Interviewer: The target is a C-type lectin domain-containing protein from Biomphalaria, possibly just one domain of it: MRSVSVALMVIFFVQGEDTERNSSRHSRQVIRERNKRYSTIGIWDVKCHRNEGFVIERQADVKMCLFWGLTRDFKIFSAAKADCEAKGARLGVFKGAEKMTILKRKGASAYRHIWIGLDDIKTEGTFVWHDGTILPPSEYRPLYFAENRPDNINGADCVHYSRDLMLLDDHPCHYTYNHVCEKLIS

The starting design is a 64-residue minibinder: MSAFERMKQNPFLKQAVDEYLYYMQRTPKLRGKPPQIQTLLAFLKRSAGDEEFQELLAEILKFA

Predicted complex (target, then binder):
Amino acid sequence: MRSVSVALMVIFFVQGEDTERNSSRHSRQVIRERNKRYSTIGIWDVKCHRNEGFVIERQADVKMCLFWGLTRDFKIFSAAKADCEAKGARLGVFKGAEKMTILKRKGASAYRHIWIGLDDIKTEGTFVWHDGTILPPSEYRPLYFAENRPDNINGADCVHYSRDLMLLDDHPCHYTYNHVCEKLIS
Amino acid sequence: MSAFERMKQNPFLKQAVDEYLYYMQRTPKLRGKPPQIQTLLAFLKRSAGDEEFQELLAEILKFA
Repeated sequence: MRSVSVALMVIFFVQGEDTERNSSRHSRQVIRERNKRYSTIGIWDVKCHRNEGFVIERQADVKMCLFWGLTRDFKIFSAAKADCEAKGARLGVFKGAEKMTILKRKGASAYRHIWIGLDDIKTEGTFVWHDGTILPPSEYRPLYFAENRPDNINGADCVHYSRDLMLLDDHPCHYTYNHVCEKLIS
Repeated sequence: MSAFERMKQNPFLKQAVDEYLYYMQRTPKLRGKPPQIQTLLAFLKRSAGDEEFQELLAEILKFA
């Protein structure tokens, strides 16, 4: 019995039907003397924790306030973006080696790839972080995009962290993945 | 609901098929090559829980 034949039958079966046409908890410690010394950092930390489900991620001198949508409630890019916006956040912006390390470290816990705040929807071939800054091609590697990416197959305008490549990958925006939201604390 | 109906409407199987076809499309050495069931099953296993994966696998094997 041929494995190729079975694969074709399954693919045809799924596609031949035309119509097209988704975690917690804690413990406590007392750090009174530190609060006196680091009141601005302490205030930032408190502000982050007031957002349900958001956690503080740290790497070297960088910190981020993130919600990790790593459940089996997978979302297309636009729904992931909307979920972050409903939380008063944005899809995560991971500029620099330290922020990319945060993403990679947590990405091992995801069920699927992770949508992030980077796309070329407005202008094909011009990838823009959701803070409005351009990621120029000269900066794609080695930090951000995997080898041979972006390749823009089938209008791949949305960017995820690939669990397989352990770097960024461009993909069609209608695929369903995990996501990460970033709250900016001021 | 029959196993046939579950398989036809299963979002994990649909996503796995779409991902695999996309992967084949973007991989030059795989262009024009027939798909492989073991690779499709690998895509499916990533996203489905163990029990769901085994149920889908059992239905897929009926086509073998």

How does it sit?

Designer: Every structure here is computed, and every verdict on binding comes from a prediction of the interface, not a measurement. The binder has four helices. On helix 2, Gln15 and Glu19 meet the target loop from Tyr175 to Tyr177, Tyr22 rests against the target's Ile153 and Pro172, and Arg26 reaches a cluster of target aspartates. Helix 3 touches the target's Arg72, Arg112 and Asp164. Several other binder residues, mostly hydrophobic, lie along the target's greasy N-terminal stretch.

Interviewer: What happens on mutating the binder's glutamine 15 to valine?

Designer: The variant ranks worse than the parent sequence, meaning the best design so far, and is dropped. Gln15 leans on the target's Arg112 and hydrogen-bonds to Thr176, including its backbone. Valine is shorter and its side chain cannot make those bonds, which may explain the loss, although the variant has no reliable placement to inspect.

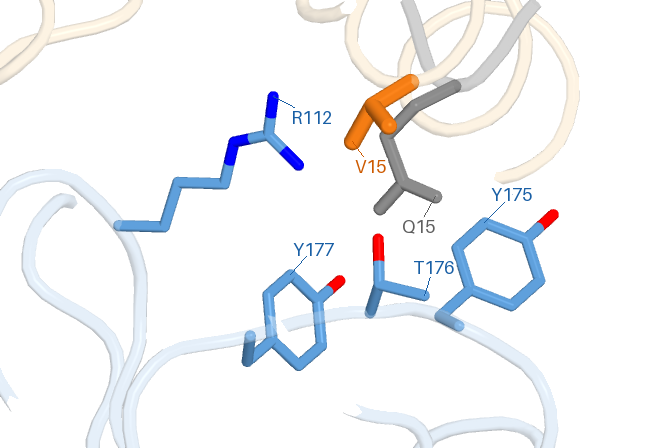
Glutamine 15 to valine, with the old side chain in gray, the new one in orange, and target residues Arg112, Tyr175, Thr176 and Tyr177 in blue. Dashes in these pictures mark polar contacts in a single prediction; the discussion ignores those that don't recur across predictions.

Interviewer: What about glutamine 15 to tryptophan, leucine 21 to phenylalanine, tyrosine 22 to methionine and glycine 49 to aspartate together?

Designer: That combination is disfavored by the calculation, and its position on the target is uncertain. In the parent sequence, Leu21 touches the target's Ile11, Tyr22 hydrogen-bonds to the backbone of Ile153, and Gly49, in a binder loop, grazes Arg72. Losing the polar contacts of Gln15 and Tyr22 could matter, but no single mutation can be blamed.

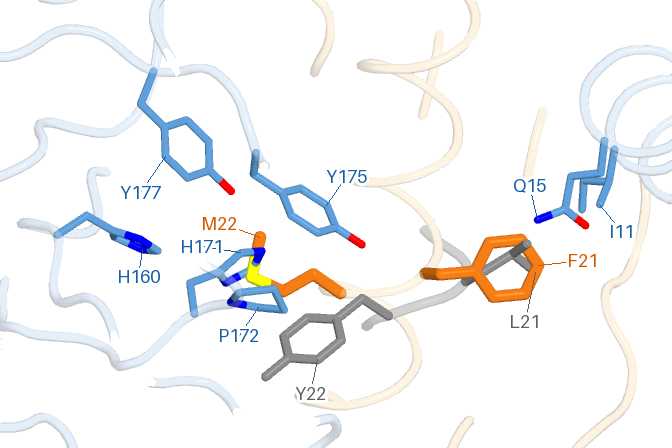
Tyrosine 22 to methionine and leucine 21 to phenylalanine, laid onto the earlier pose near target residues Ile11, His171, Pro172 and Tyr175.

Interviewer: And proline 35 to threonine?

Designer: It is computed to be unfavorable. Pro35 sits in the loop before helix 3, against the target's Ala7, Leu8 and Ile11. Threonine is more polar and restrains the backbone less, so it may loosen that loop or its hydrophobic contact. The prediction is too uncertain to show either.

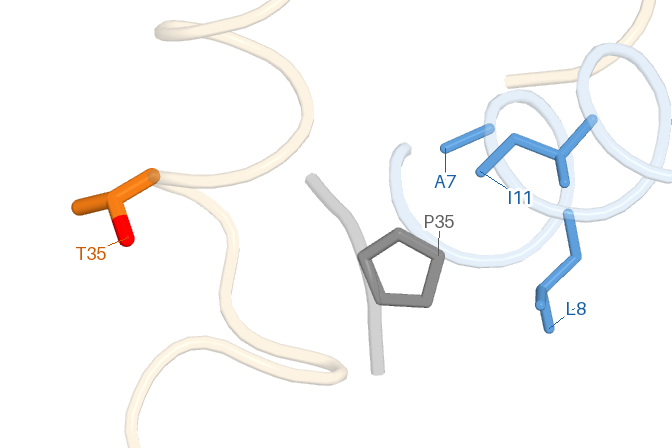
Proline 35 to threonine, laid onto the earlier pose beside target residues Ala7, Leu8 and Ile11.

Interviewer: How does threonine 39 to aspartate fare?

Designer: It ranks far better and becomes the parent sequence. Neither residue at this helix 3 position keeps a steady contact with the target, yet the binder shifts. Its Glu19 gains a hydrogen bond to the target's His113, and the backbones of Ser47 and Ala48 bond to the target's Arg163. Meanwhile, binder residues Phe12, Gln15 and Asp18 lose their packing against Phe74, Arg112 and Tyr175, respectively. The new charge presumably acts indirectly, and the contacts do not explain how.

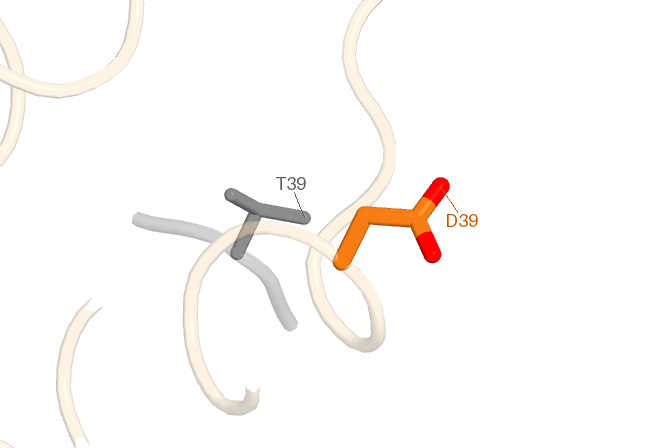
Threonine 39 to aspartate, with no target residue close enough to be drawn.

Interviewer: From there, what about glutamine 15 to tryptophan, alanine 48 to serine, glycine 49 to glutamate and glutamate 52 to valine?

Designer: The variant is strongly disfavored by the calculation, with no dependable docking. In the parent sequence, Gln15 still bonds to the target's Thr176, Ala48 bonds to Arg163, and Gly49 pairs backbone to backbone with Tyr111. Glu52, on helix 4, touches that tyrosine and forms a salt bridge with the target's Arg112. Tryptophan may be too bulky, or the loop may need glycine's flexibility, but these effects are not separated.

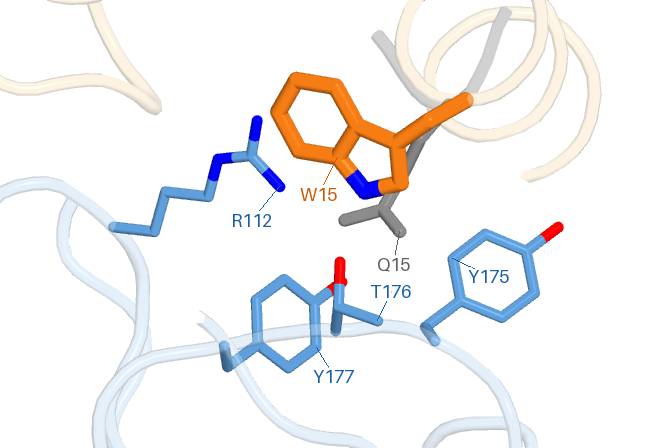
Glutamine 15 to tryptophan, with target residues Arg112, Tyr175, Thr176 and Tyr177.

Interviewer: What does tyrosine 22 to leucine do?

Designer: It ranks about the same, so the parent sequence keeps tyrosine. Leucine still nestles against the target's Ile153 and Pro172, but gives up the bond to the Ile153 backbone and the contacts with Asn154 and His171. The binder's Gln25 also loses its hydrogen bond to Asn154. This suggests that covering the hydrophobic patch is the main job of position 22.

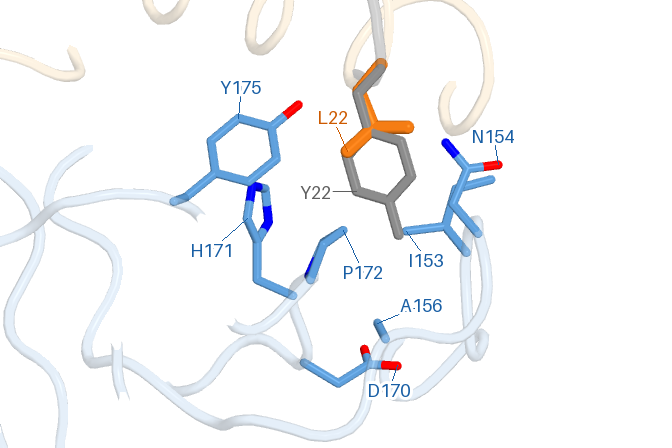
Tyrosine 22 to leucine, among target residues Ile153, Asn154, His171 and Pro172.

Interviewer: Take arginine 26 to glutamate, alanine 48 to arginine, glycine 49 to arginine and glutamate 51 to histidine. What comes out?

Designer: It ranks far worse, and the model cannot settle where it sits. Arg26 forms salt bridges with the target's Asp151, Asp169 and Asp170, which should repel a glutamate. Glu51, on helix 4, pairs with the target's Arg72 and hydrogen-bonds to Tyr111, and histidine lacks its negative charge. The new loop arginines would also face an already basic surface. Any of these could contribute.

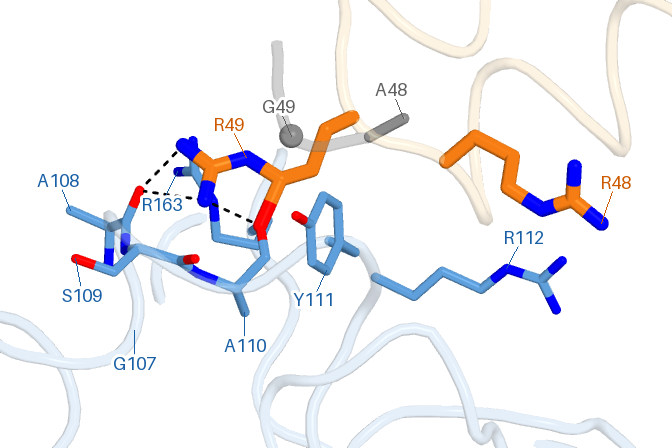
Glycine 49 to arginine and alanine 48 to arginine, near target residues Ala110, Tyr111, Arg112 and Arg163.

Interviewer: And tyrosine 22 to glutamine, arginine 26 to asparagine, serine 47 to tryptophan and alanine 48 to tyrosine?

Designer: That set is computed to be highly unfavorable. Its new contacts cannot be trusted, so the reasoning rests on the old ones. Asparagine offers no positive charge to the target's aspartates, glutamine is a more polar cover for Ile153 and Pro172, and large rings replace small residues beside the target's Arg163 and Asp164.

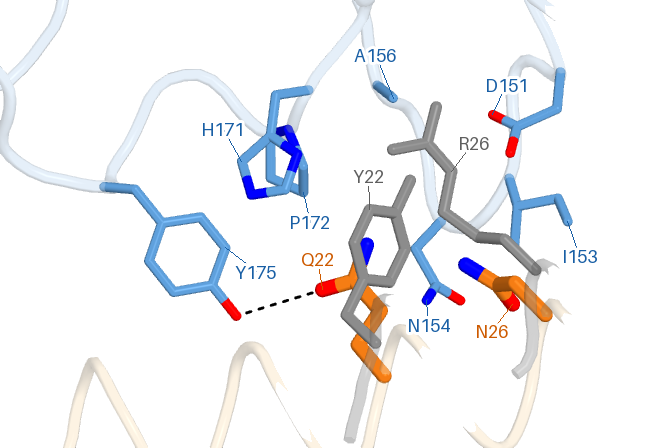
Arginine 26 to asparagine and tyrosine 22 to glutamine, with target residues Asp151, Ile153, Asn154 and Pro172.

Interviewer: What about serine 47 to tyrosine alone?

Designer: It ranks far worse. Serine, at the end of helix 3, lies against the target's Asp164 and bonds through its backbone to Arg163. Tyrosine instead meets the target's Arg112, His113 and Tyr177. The binder's Glu19 switches a hydrogen bond from His113 to His171, and Glu52 loses its packing against Tyr111. The ring seems to find contacts at the expense of the surrounding fit.

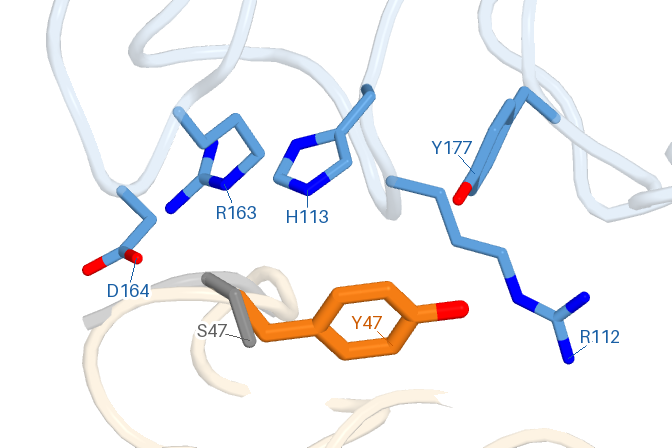
Serine 47 to tyrosine, with target residues Arg112, His113, Arg163, Asp164 and Tyr177.

Interviewer: And alanine 3 to serine?

Designer: The mutation is computed to be roughly neutral and is not kept. This helix 1 position has no lasting contact with the target before or after, so an added hydroxyl probably has little to change.

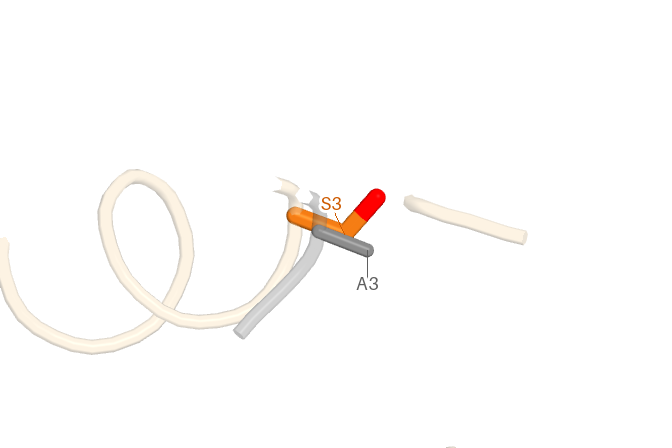
Alanine 3 to serine, with no target residue near enough to appear.

Interviewer: How about glutamate 19 to phenylalanine, glutamine 25 to phenylalanine, arginine 26 to glutamine and serine 47 to aspartate?

Designer: The calculation strongly disfavors it and yields no convincing arrangement. Glu19 hydrogen-bonds to the target's His113 and Tyr177, and Gln25 to Asn154, which phenylalanine side chains cannot do. Glutamine removes the charge at position 26, while Asp47 would put an acid beside the target's Asp164. Their shares of the loss are unknown.

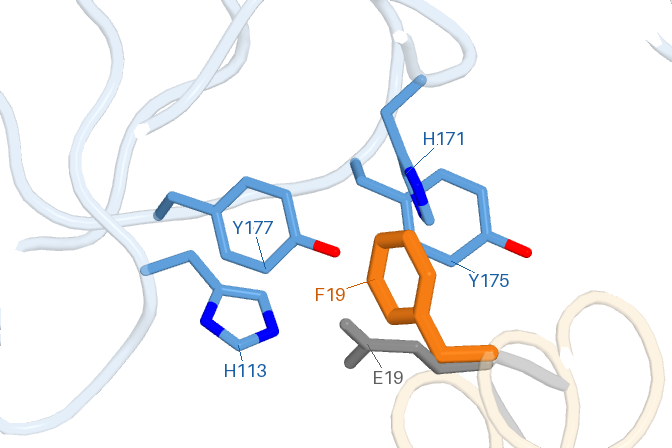
Glutamate 19 to phenylalanine, laid onto the earlier pose with target residues His113, His171, Tyr175 and Tyr177.

Interviewer: What of glutamine 15 to tryptophan, aspartate 18 to tryptophan, glycine 49 to valine and glutamate 51 to isoleucine?

Designer: This variant ranks far worse, and its orientation is unresolved. Asp18, on helix 2, only brushes the target's Tyr175, but the other residues make specific polar links to the target: Gln15 to Thr176, Gly49 to Tyr111, and Glu51 to Arg72 and Tyr111. Added hydrophobic bulk apparently does not make up for disturbing them.

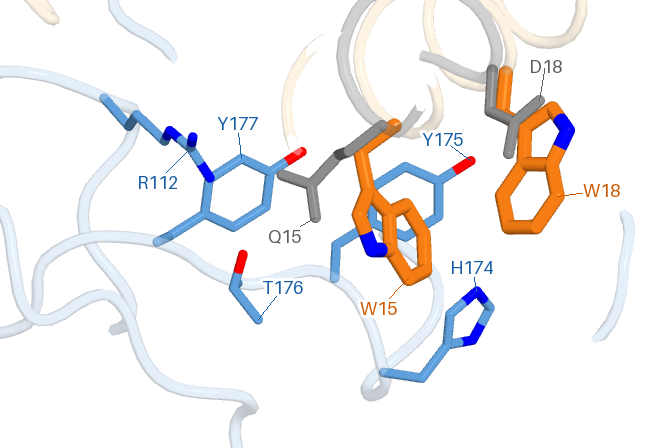
Glutamine 15 to tryptophan and aspartate 18 to tryptophan, laid onto the earlier pose near target residues Arg112, Tyr175, Thr176 and Tyr177.

Interviewer: And phenylalanine 12 to leucine, alanine 48 to lysine, glutamate 52 to valine and leucine 57 to lysine?

Designer: The variant is favored by the calculation, and all four mutations join Asp39 in the parent sequence. Position 12, in a loop, and position 57, on helix 4, make no steady target contact either way. Lys48 keeps the backbone bond to the target's Arg163 but sits near the like charge of Arg112. Val52 still touches the target's Tyr111 and loses the salt bridge to Arg112. Elsewhere, the binder's Asp18 settles against Tyr175 again, and Glu19 loses its bond to His113. These contacts do not readily explain the gain, and the credit belongs to the set.

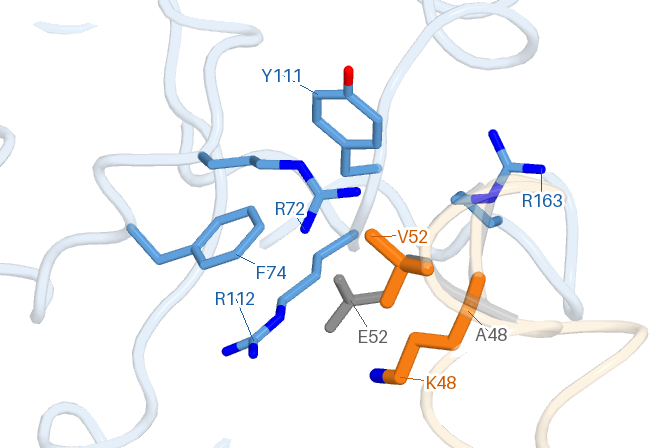
Glutamate 52 to valine and alanine 48 to lysine, with target residues Arg72, Tyr111, Arg112 and Arg163.

Interviewer: What happens with arginine 26 to histidine?

Designer: It ranks worse. Histidine still contacts the target's Arg149 and Ile153 and makes hydrogen bonds with Asp151 and Arg149, but the salt bridges to the aspartate cluster disappear. The binder's Pro28 picks up a contact with Asn148, while Glu51 loses its packing against Arg72. A shorter, mostly neutral side chain probably serves this acidic site less well.

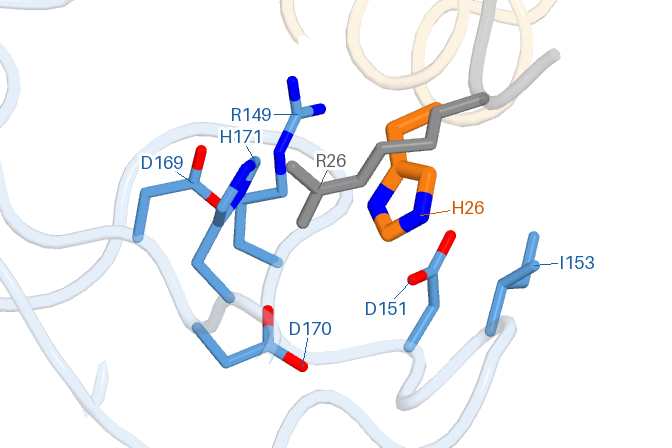
Arginine 26 to histidine, with target residues Arg149, Asp151, Ile153, Asp169 and Asp170.

Interviewer: And glutamine 25 to isoleucine, arginine 26 to histidine, arginine 46 to lysine and serine 47 to glutamine?

Designer: That is computed to be very unfavorable, with no trustworthy placement. His26 is already costly alone. In addition, isoleucine cannot reproduce the Gln25 bond to the target's Asn154, and both helix 3 residues lying against the target's Asp164 change. The larger drop suggests that these additions contribute, without showing which.

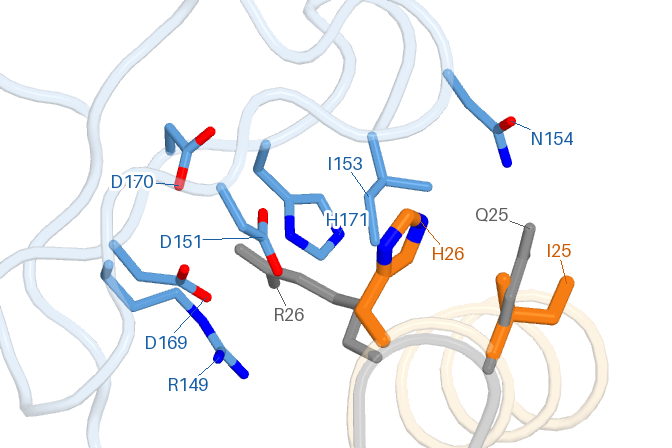
Arginine 26 to histidine and glutamine 25 to isoleucine, laid onto the earlier pose near target residues Asp151, Asn154, Asp169 and Asp170.

Interviewer: Which design is best overall?

Designer: The one carrying Leu12, Asp39, Lys48, Val52 and Lys57. It ranks far better than the start, and its interface is predicted with confidence: MSAFERMKQNPLLKQAVDEYLYYMQRTPKLRGKPPQIQDLLAFLKRSKGDEVFQELKAEILKFA

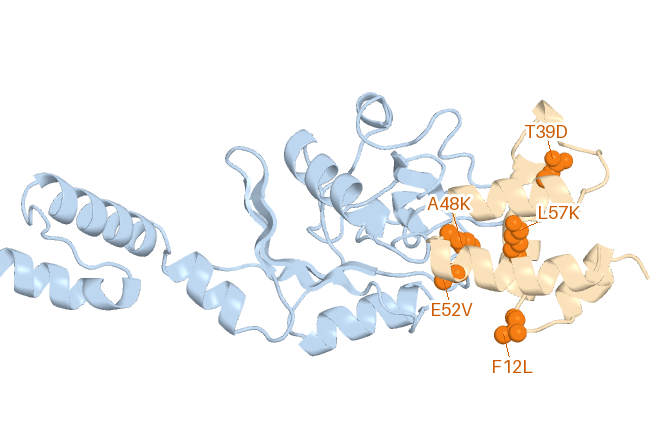
The whole final complex, with the target in pale blue, the binder in pale orange and the side chains that differ from the start as orange spheres.

Interviewer: So what does this target want from a binder?

Designer: The predictions favor two contact regions, neither involving the target's N-terminal stretch. On binder helix 2, they favor a long, positive side chain at position 26 for the target's Asp151, Asp169 and Asp170, and hydrophobic cover at 22, tyrosine or leucine, for Ile153 and Pro172. Glutamine at 15 supplies hydrogen bonds to the target's Thr176. Glu19 bonds to Tyr177, though it is never varied alone.

In the second region, they favor a small residue at binder position 47 beside the target's Asp164. The best design also has backbone bonds from Lys48 and Gly49 to the target's Arg163 and Tyr111, Val52 against that tyrosine, and Glu51 and Glu55 paired with the target's Arg72. Away from the contacts, aspartate at 39 is strongly favored, so positions off the interface deserve attention too.

The predictions argue against removing the charge at 26, putting valine at 15 or placing a large ring at 47. With less certainty, because those mutations come in groups, they also argue against replacing Gly49 or trading polar contacts for hydrophobic bulk.